Side-chain recognition between a minibinder and a cell wall-binding protein

A surface that mixes hydrophobic side chains with arginines poses a double problem: a partner must cover the nonpolar patches while leaving each charge with water or a suitable polar neighbor. The cell wall-binding protein from Alphaproteobacteria presents such a surface, spread over helices and loops, to a 68-residue minibinder with three helices.

Target sequence: MSLRDRYEAAVRGLTDRVAALRCAGLPPEAIARTVHAERRRLALLYKSLTPEPYRSRIAARTIRVYGNPQGPSIAFLRAQGKTWEAIIEGATRPGPPVGLDAEER

Starting binder: SEEDEGIEVTEEELVDIFMTALTGGYNPKDIPSREGNMELAREMAEEMMKDLKIAKRFVRLFMKALEQ

Computed backbone of the complex, before any changes:
Amino acid sequence: MSLRDRYEAAVRGLTDRVAALRCAGLPPEAIARTVHAERRRLALLYKSLTPEPYRSRIAARTIRVYGNPQGPSIAFLRAQGKTWEAIIEGATRPGPPVGLDAEER
Amino acid sequence: SEEDEGIEVTEEELVDIFMTALTGGYNPKDIPSREGNMELAREMAEEMMKDLKIAKRFVRLFMKALEQ
């Protein structure tokens, strides 16, 4: 099982969680905050495993772009015009591998 | 060829890891600064590939950590 496969499985589990929260009647904002927190845990895990000097370079970039070292916050996404549903969708959709050929294939 | 046994230690895989860290795990297409993030991720991946032992250890730690 590849690293990509493990990552996609973790994100796919969030889709199931969103479905459960919708069935429980939670409003979109509450769902968005919940799944965003889970995605943030994955990002923190990635950063915690990343050695220096790369970890500090990532933190510097994310602070400059998103205003915090962990990446896009809820506040940042909302300021960009994202609806709560768009935040849910972004948090529950694994992105394509960002290698040179993955986006096209 | 990319047939890294047991570990996919390629520049592309490192780019994927670094982009995930840079985007907070979001799809790069759904957030701003995609191009700037990619540029940094490529630079870091190229640097790490200079020491394959470190690169392989790094990828192995990620695979283990994501087993959850």

All structures here, and all gains, losses and ties in binding, are computed rather than measured. Each variant is built on the template, the best design so far, and compared with it. Substitutions always belong to the binder, and because they come in groups, their individual effects can only be inferred.

After K29Q/R34Q/L61V/L66S, the binder is predicted to bind about as before, and the template stays. In helix 3, L66 lies against target L3, R6 and Y46, whereas serine hydrogen-bonds to R6. The polar contact may offset the lost packing. The other substituted positions have little hold on the target.

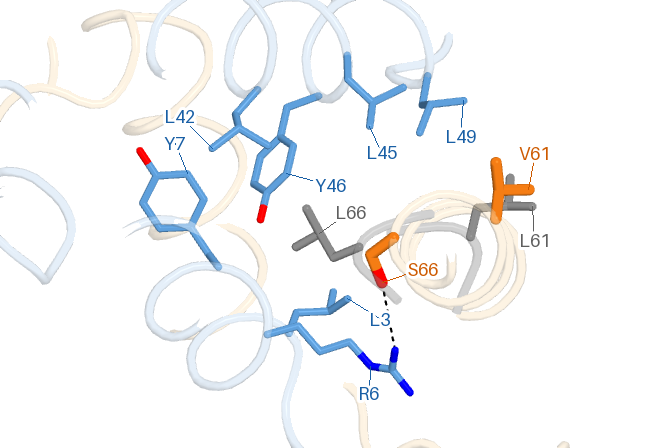
L66S and L61V near target L3, R6, Y46 and L49, with old side chains gray, new ones orange and target residues blue. The close-ups each come from a single predicted structure, whose polar contacts are dashed; the discussion ignores those that don't recur across predictions.

If we introduce A21T/L22M/A65G/L66F, we expect steady binding, so the template is unchanged. In helix 1, T21 trades a backbone hydrogen bond to target K47 for packing against Y46 and K47, and M22 reaches target T62. F66 exchanges target R6 for Y7 and A10, while G65 largely releases target L45. Gains and losses may cancel.

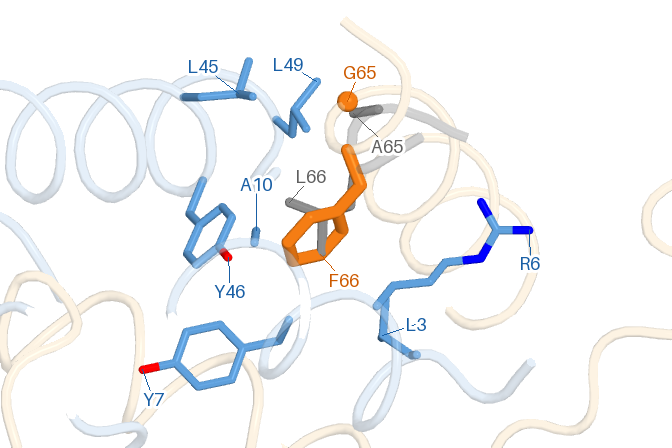
L66F and A65G beside target L3, Y7, A10, L45 and Y46.

With I31L/S33D/F62L/E67D, predicted binding is far tighter, and this variant becomes the template. In the binder's loop, D33 keeps the backbone hydrogen bond to target R61 and adds a salt bridge to it, giving up serine's contact with target V65. Binder L31, L62 and D67 keep their predecessors' partners. The new charge pair is a plausible contributor, as is a better fit of leucine among target L3, Y46 and L49.

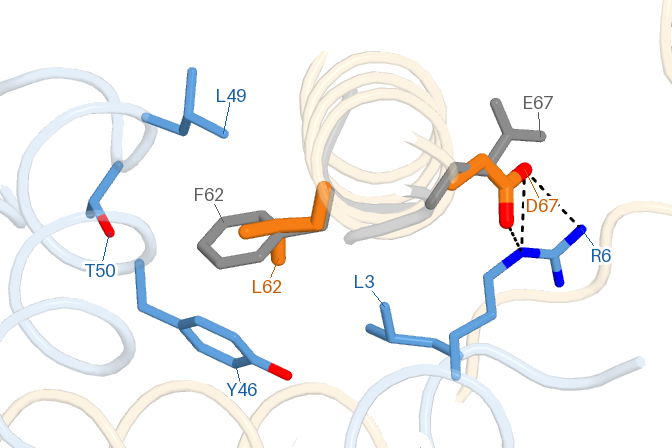
F62L and E67D beside target L3, R6, Y46 and L49.

After E13R/A21I/L40Q/L62M, the binder is expected to bind more loosely, and the substitutions are dropped. I21 adds contact with target Y46 and K47, but binder I17 loses Y46, which suggests crowding. Q40 and M62 retain the old partners, and R13 makes no lasting contact.

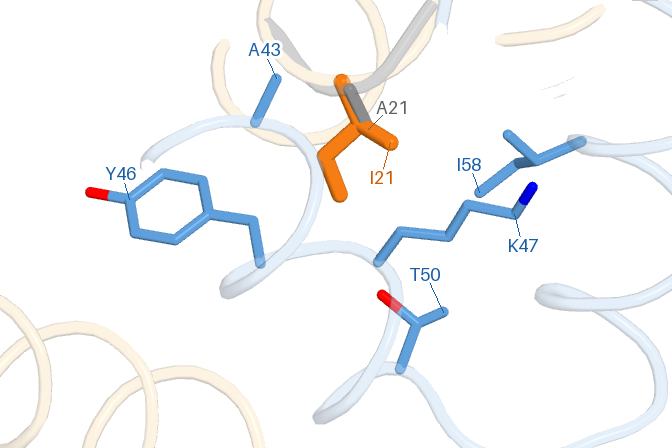
A21I among target Y46, K47, T50 and I58.

Introducing T20I/P32V/R34K/L62F gives much looser predicted binding. Restoring phenylalanine at 62 loses target L49, and K34 loses target E104. I20 still meets target Y7 and Y46, and V32 still meets target F76, although binder L22 loses its backbone hydrogen bond to target Y66. These modest changes do not fully explain so large a decline.

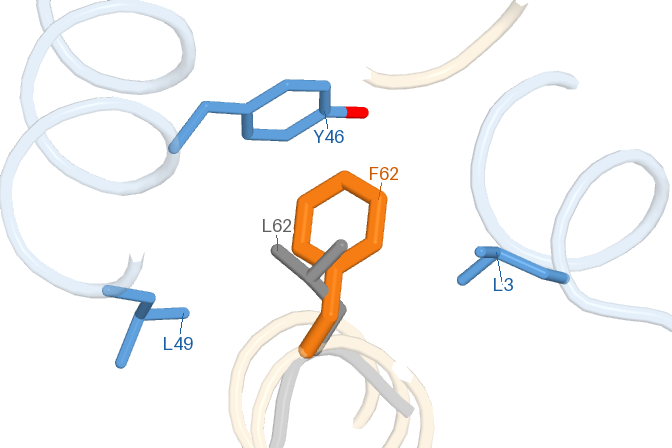
L62F against target L3, Y46 and L49.

For E12R/E13Q/A65S/L66V, the prediction is weaker binding than the template's. R12 gains target L100, Q13 remains marginal, S65 stays on target L45, and V66 exchanges target Y7 for L3. The contacts offer no clear cause, but serine and valine favor helices less than alanine and leucine do and may loosen the end of helix 3.

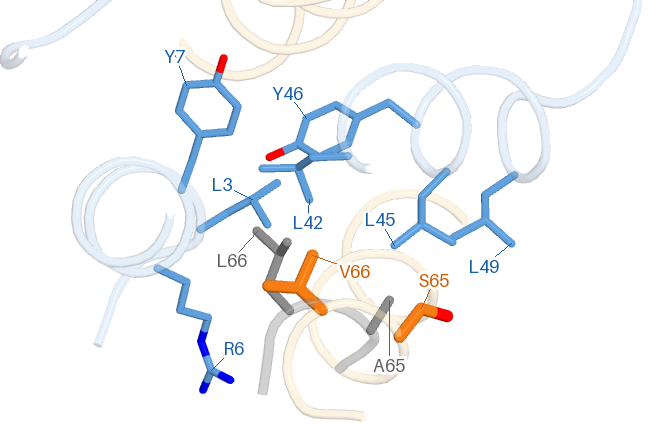
L66V and A65S near target L3, R6, Y7, L45 and Y46.

After E12D/T23K/D33L/L61E, the binder is predicted to bind far more loosely. No reliable bound arrangement emerges, so the new contacts are unknown. Leucine cannot reproduce the salt bridge from D33 to target R61. K23 and E61 also put charges where the old residues graze largely nonpolar surfaces, target Y66 and P72 for the former and L49 for the latter.

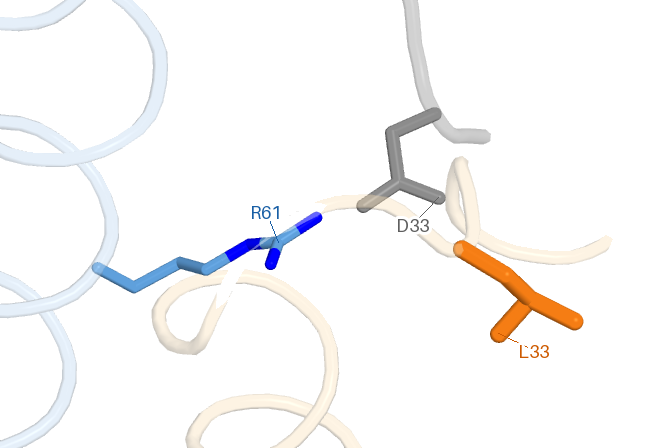
D33L near target R61, with the variant laid onto the template's pose.

If we introduce L22Y/G24W/E47A/V59Y, we expect looser binding. W24 reaches target H36, R40 and P72, and Y59 engages target L3. However, Y22 loses target R61 and the backbone hydrogen bond to Y66, while A47 in helix 2 gives up the salt bridge to target R57 and most contact with Y54. The added aromatic surface apparently fails to repay these losses.

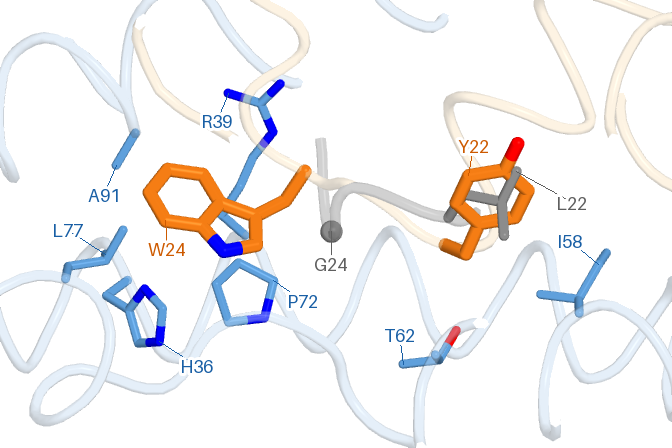
G24W and L22Y among target H36, R39, I58 and P72.

With D16Y/M19F/L31V/F58A, computed binding is far weaker. F58 in helix 3 covers target L49, T50 and P51, whereas alanine only brushes P51, probably leaving that patch exposed. Y16 replaces a salt bridge to target R4 with packing that extends to Y7, G95 and P96. F19 also reaches target P96, and V31 keeps the partners of L31.

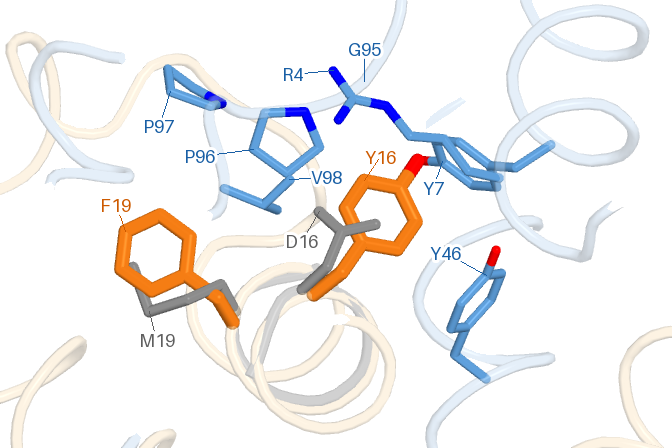
D16Y and M19F beside target R4, Y7, G95 and P96.

After D16R/L22I/R34K/L66A, predicted binding is about the same, and the template stays. R16 brings a like charge near target R4, but it pairs with target D101 and lies along P96, P97 and L100, which may compensate. I22 retains only target I58, A66 only target R6, and K34 scarcely reaches target E104. The fuller contacts of binder L22 and L66 seem dispensable in this setting.

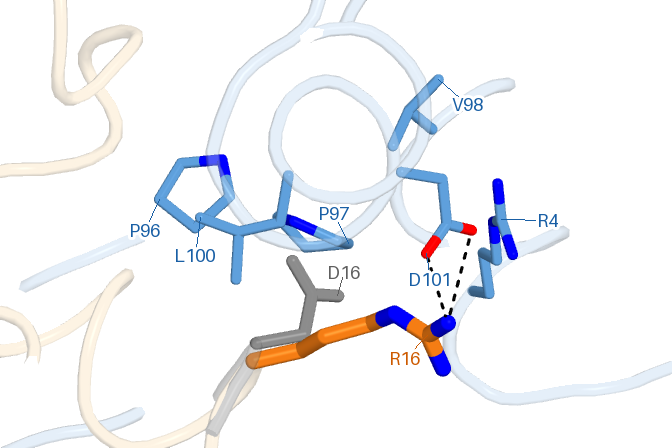
D16R near target R4, P96, P97, L100 and D101.

Introducing L22I/G24S/L62E/L66I makes modelled binding much looser. E62 occupies leucine's place among target L3, Y46 and L49, where a carboxylate would shed water without gaining a countercharge. That cost is the likeliest cause, since I22 has already appeared in a neutral variant, I66 keeps the old partners, and S24 adds hydrogen bonds to target R39 and Q70.

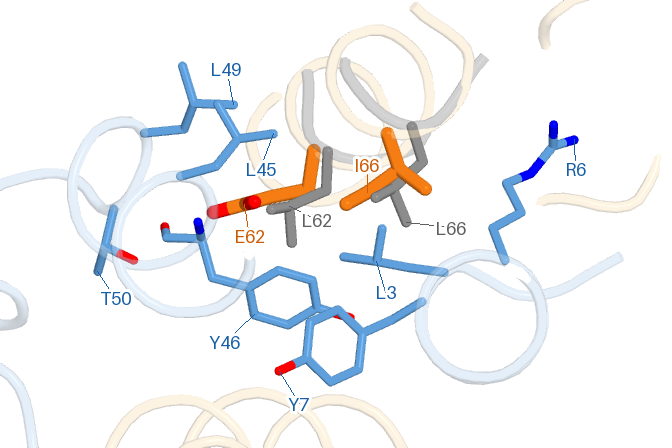
L66I and L62E against target L3, R6, Y7, Y46 and L49.

For A21Y/Y26L/P28N/L31N, the prediction is far weaker binding. In the loop, L26 keeps target P72 and L77 but loses G90, A91 and the hydrogen bond to H36. Polar N31 largely abandons target Y66 and P72, and position 28 remains unengaged. Y21 gains hydrogen bonds to target Y46 and T50, but its bulk or the loop's poorer grip may outweigh them.

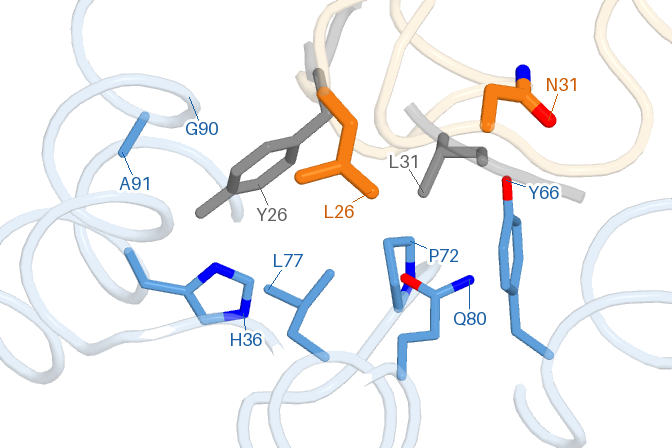
Y26L and L31N among target H36, Y66, P72, L77, G90 and A91.

After N37H/R42E/E47K/M48R, all in helix 2, the binder is expected to bind more loosely. K47 turns a salt bridge with target R57 into a meeting of like charges, and R48 loses target P51 and the backbone hydrogen bond to Y54. Both are plausible costs. H37 preserves the hydrogen bonds to target R61 and Y66, while position 42 has no stable partner.

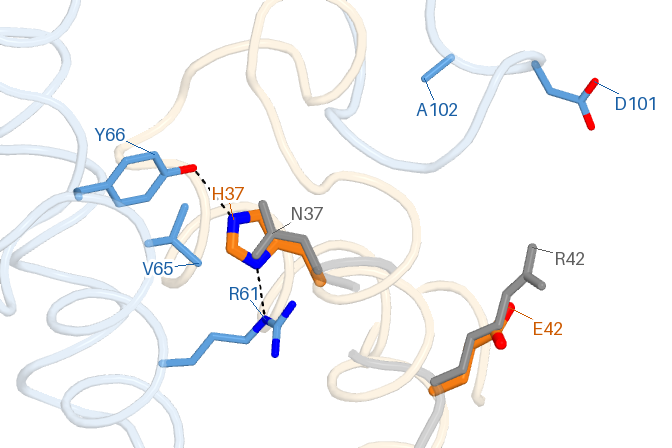
N37H and R42E with target R61, V65, Y66 and D101.

If we introduce E12W/T20F/L22Y/F58V, we expect much looser binding. W12 gains target G99 and F20 gains target R4, but Y22 again loses target R61 and Y66. V58 holds target P51 while releasing L49 and T50. As with alanine, a smaller residue at 58 accompanies a large decline, suggesting that the ring's breadth matters.

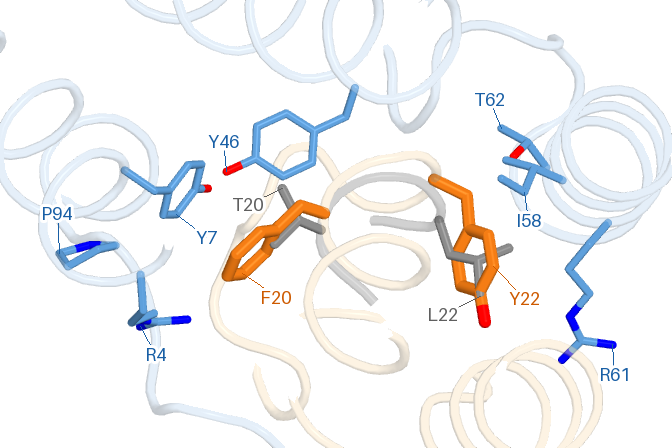
L22Y and T20F beside target R4, Y7, Y46, I58 and R61.

With E13F/G25A/M44L/I54L, computed binding is weaker. F13 settles against target L3, L54 meets target P51, and L44 keeps methionine's partners. A25 adds packing with target Y7 and R39 and a backbone hydrogen bond to Y7. The contacts do not explain the loss, though the loop may need a backbone shape that glycine adopts more easily.

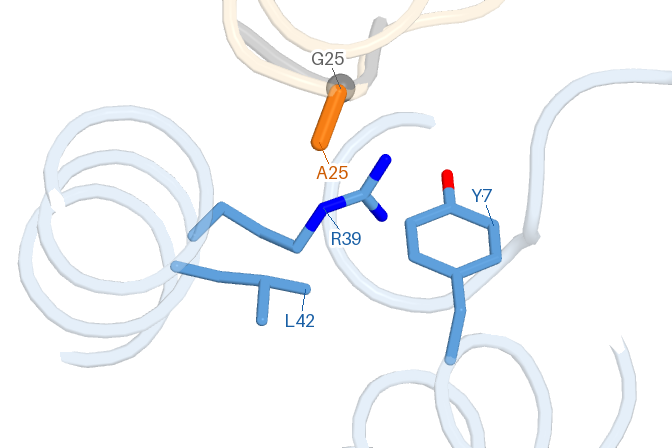
G25A beside target Y7, R39 and L42.

After E12D/D16E/T20R/Y26R, the binder is predicted to bind more tightly, and this variant becomes the template. The longer E16 keeps the salt bridge to target R4 and reaches P97. R20 also reaches target P97 while retaining Y7 and Y46, and binder M19 and P28 join the same proline. R26 preserves the contacts with target H36, G90 and A91 but releases P72 and L77, and D12 has no steady partner. Better enclosure of target P97 may outweigh the placing of arginines near target R4 and R39.

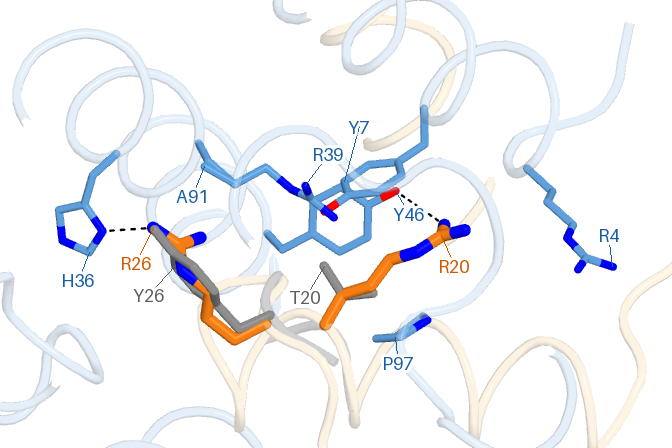
Y26R and T20R among target R4, Y7, H36, R39, A91 and P97.

Introducing F18V/R26K/M48V/M63E gives far looser predicted binding, with no dependable model of the complex. In the template, F18 and M48 both rest on target Y54, which the shorter valines may fail to cover. Lysine lacks the flat guanidinium group of R26, which may suit target H36, and E63 puts a charge where methionine meets target L3 and R6.

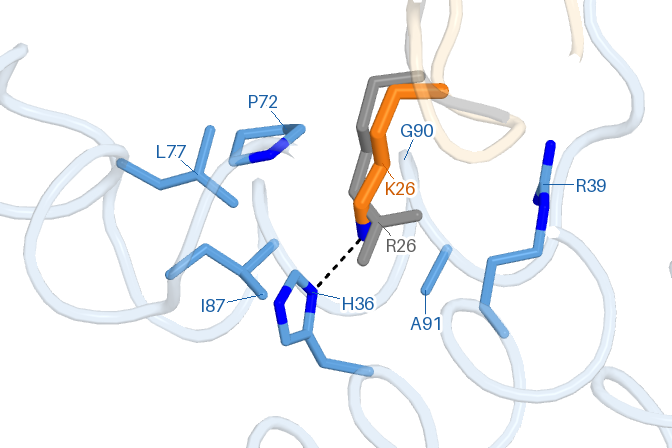
R26K with target H36, R39, G90 and A91.

The best design therefore carries I31L/S33D/F62L/E67D together with E12D/D16E/T20R/Y26R. It is predicted to bind far more tightly than the start, and its interface is modelled with confidence.

Final binder: SEEDEGIEVTEDELVEIFMRALTGGRNPKDLPDREGNMELAREMAEEMMKDLKIAKRFVRLLMKALDQ

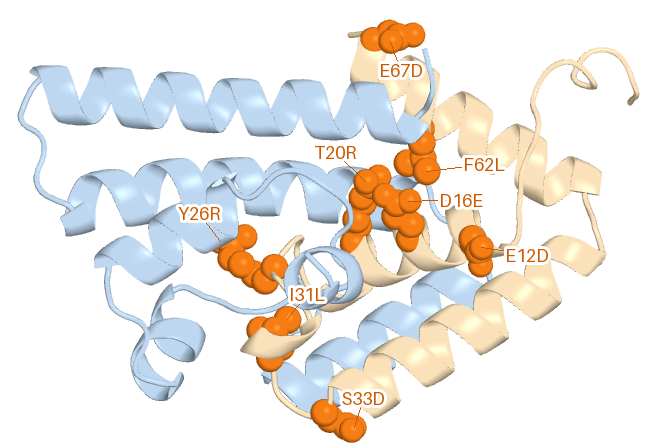
The whole final complex, with the target pale blue, the binder pale orange and side chains that differ from the start as orange spheres.

The predictions favor well-fitted nonpolar side chains over the target's hydrophobic patches. Binder F58 spans target L49, T50 and P51, binder L62 sits among target L3, Y46 and L49, binder F18 and M48 cover target Y54, and binder L31 meets target Y66 and P72. Around these, acidic residues answer the target's arginines: binder E16, D33, E47 and D67 pair with target R4, R61, R57 and R6, respectively, although position 16 can find other partners. Long side chains at 16 and 20 that reach target P97 appear useful, as does a tyrosine or arginine at 26 that both packs and hydrogen-bonds at target H36.

The predictions disfavor variants that shrink F58, put a charge or a ring at 62, remove the acid at 33 or 47, or place a bulky residue at 21 or tyrosine at 22. Position 66 is comparatively forgiving. Each of these preferences rests on grouped substitutions, but together they suggest that matching shape and charge matters more on this target than simply adding contact.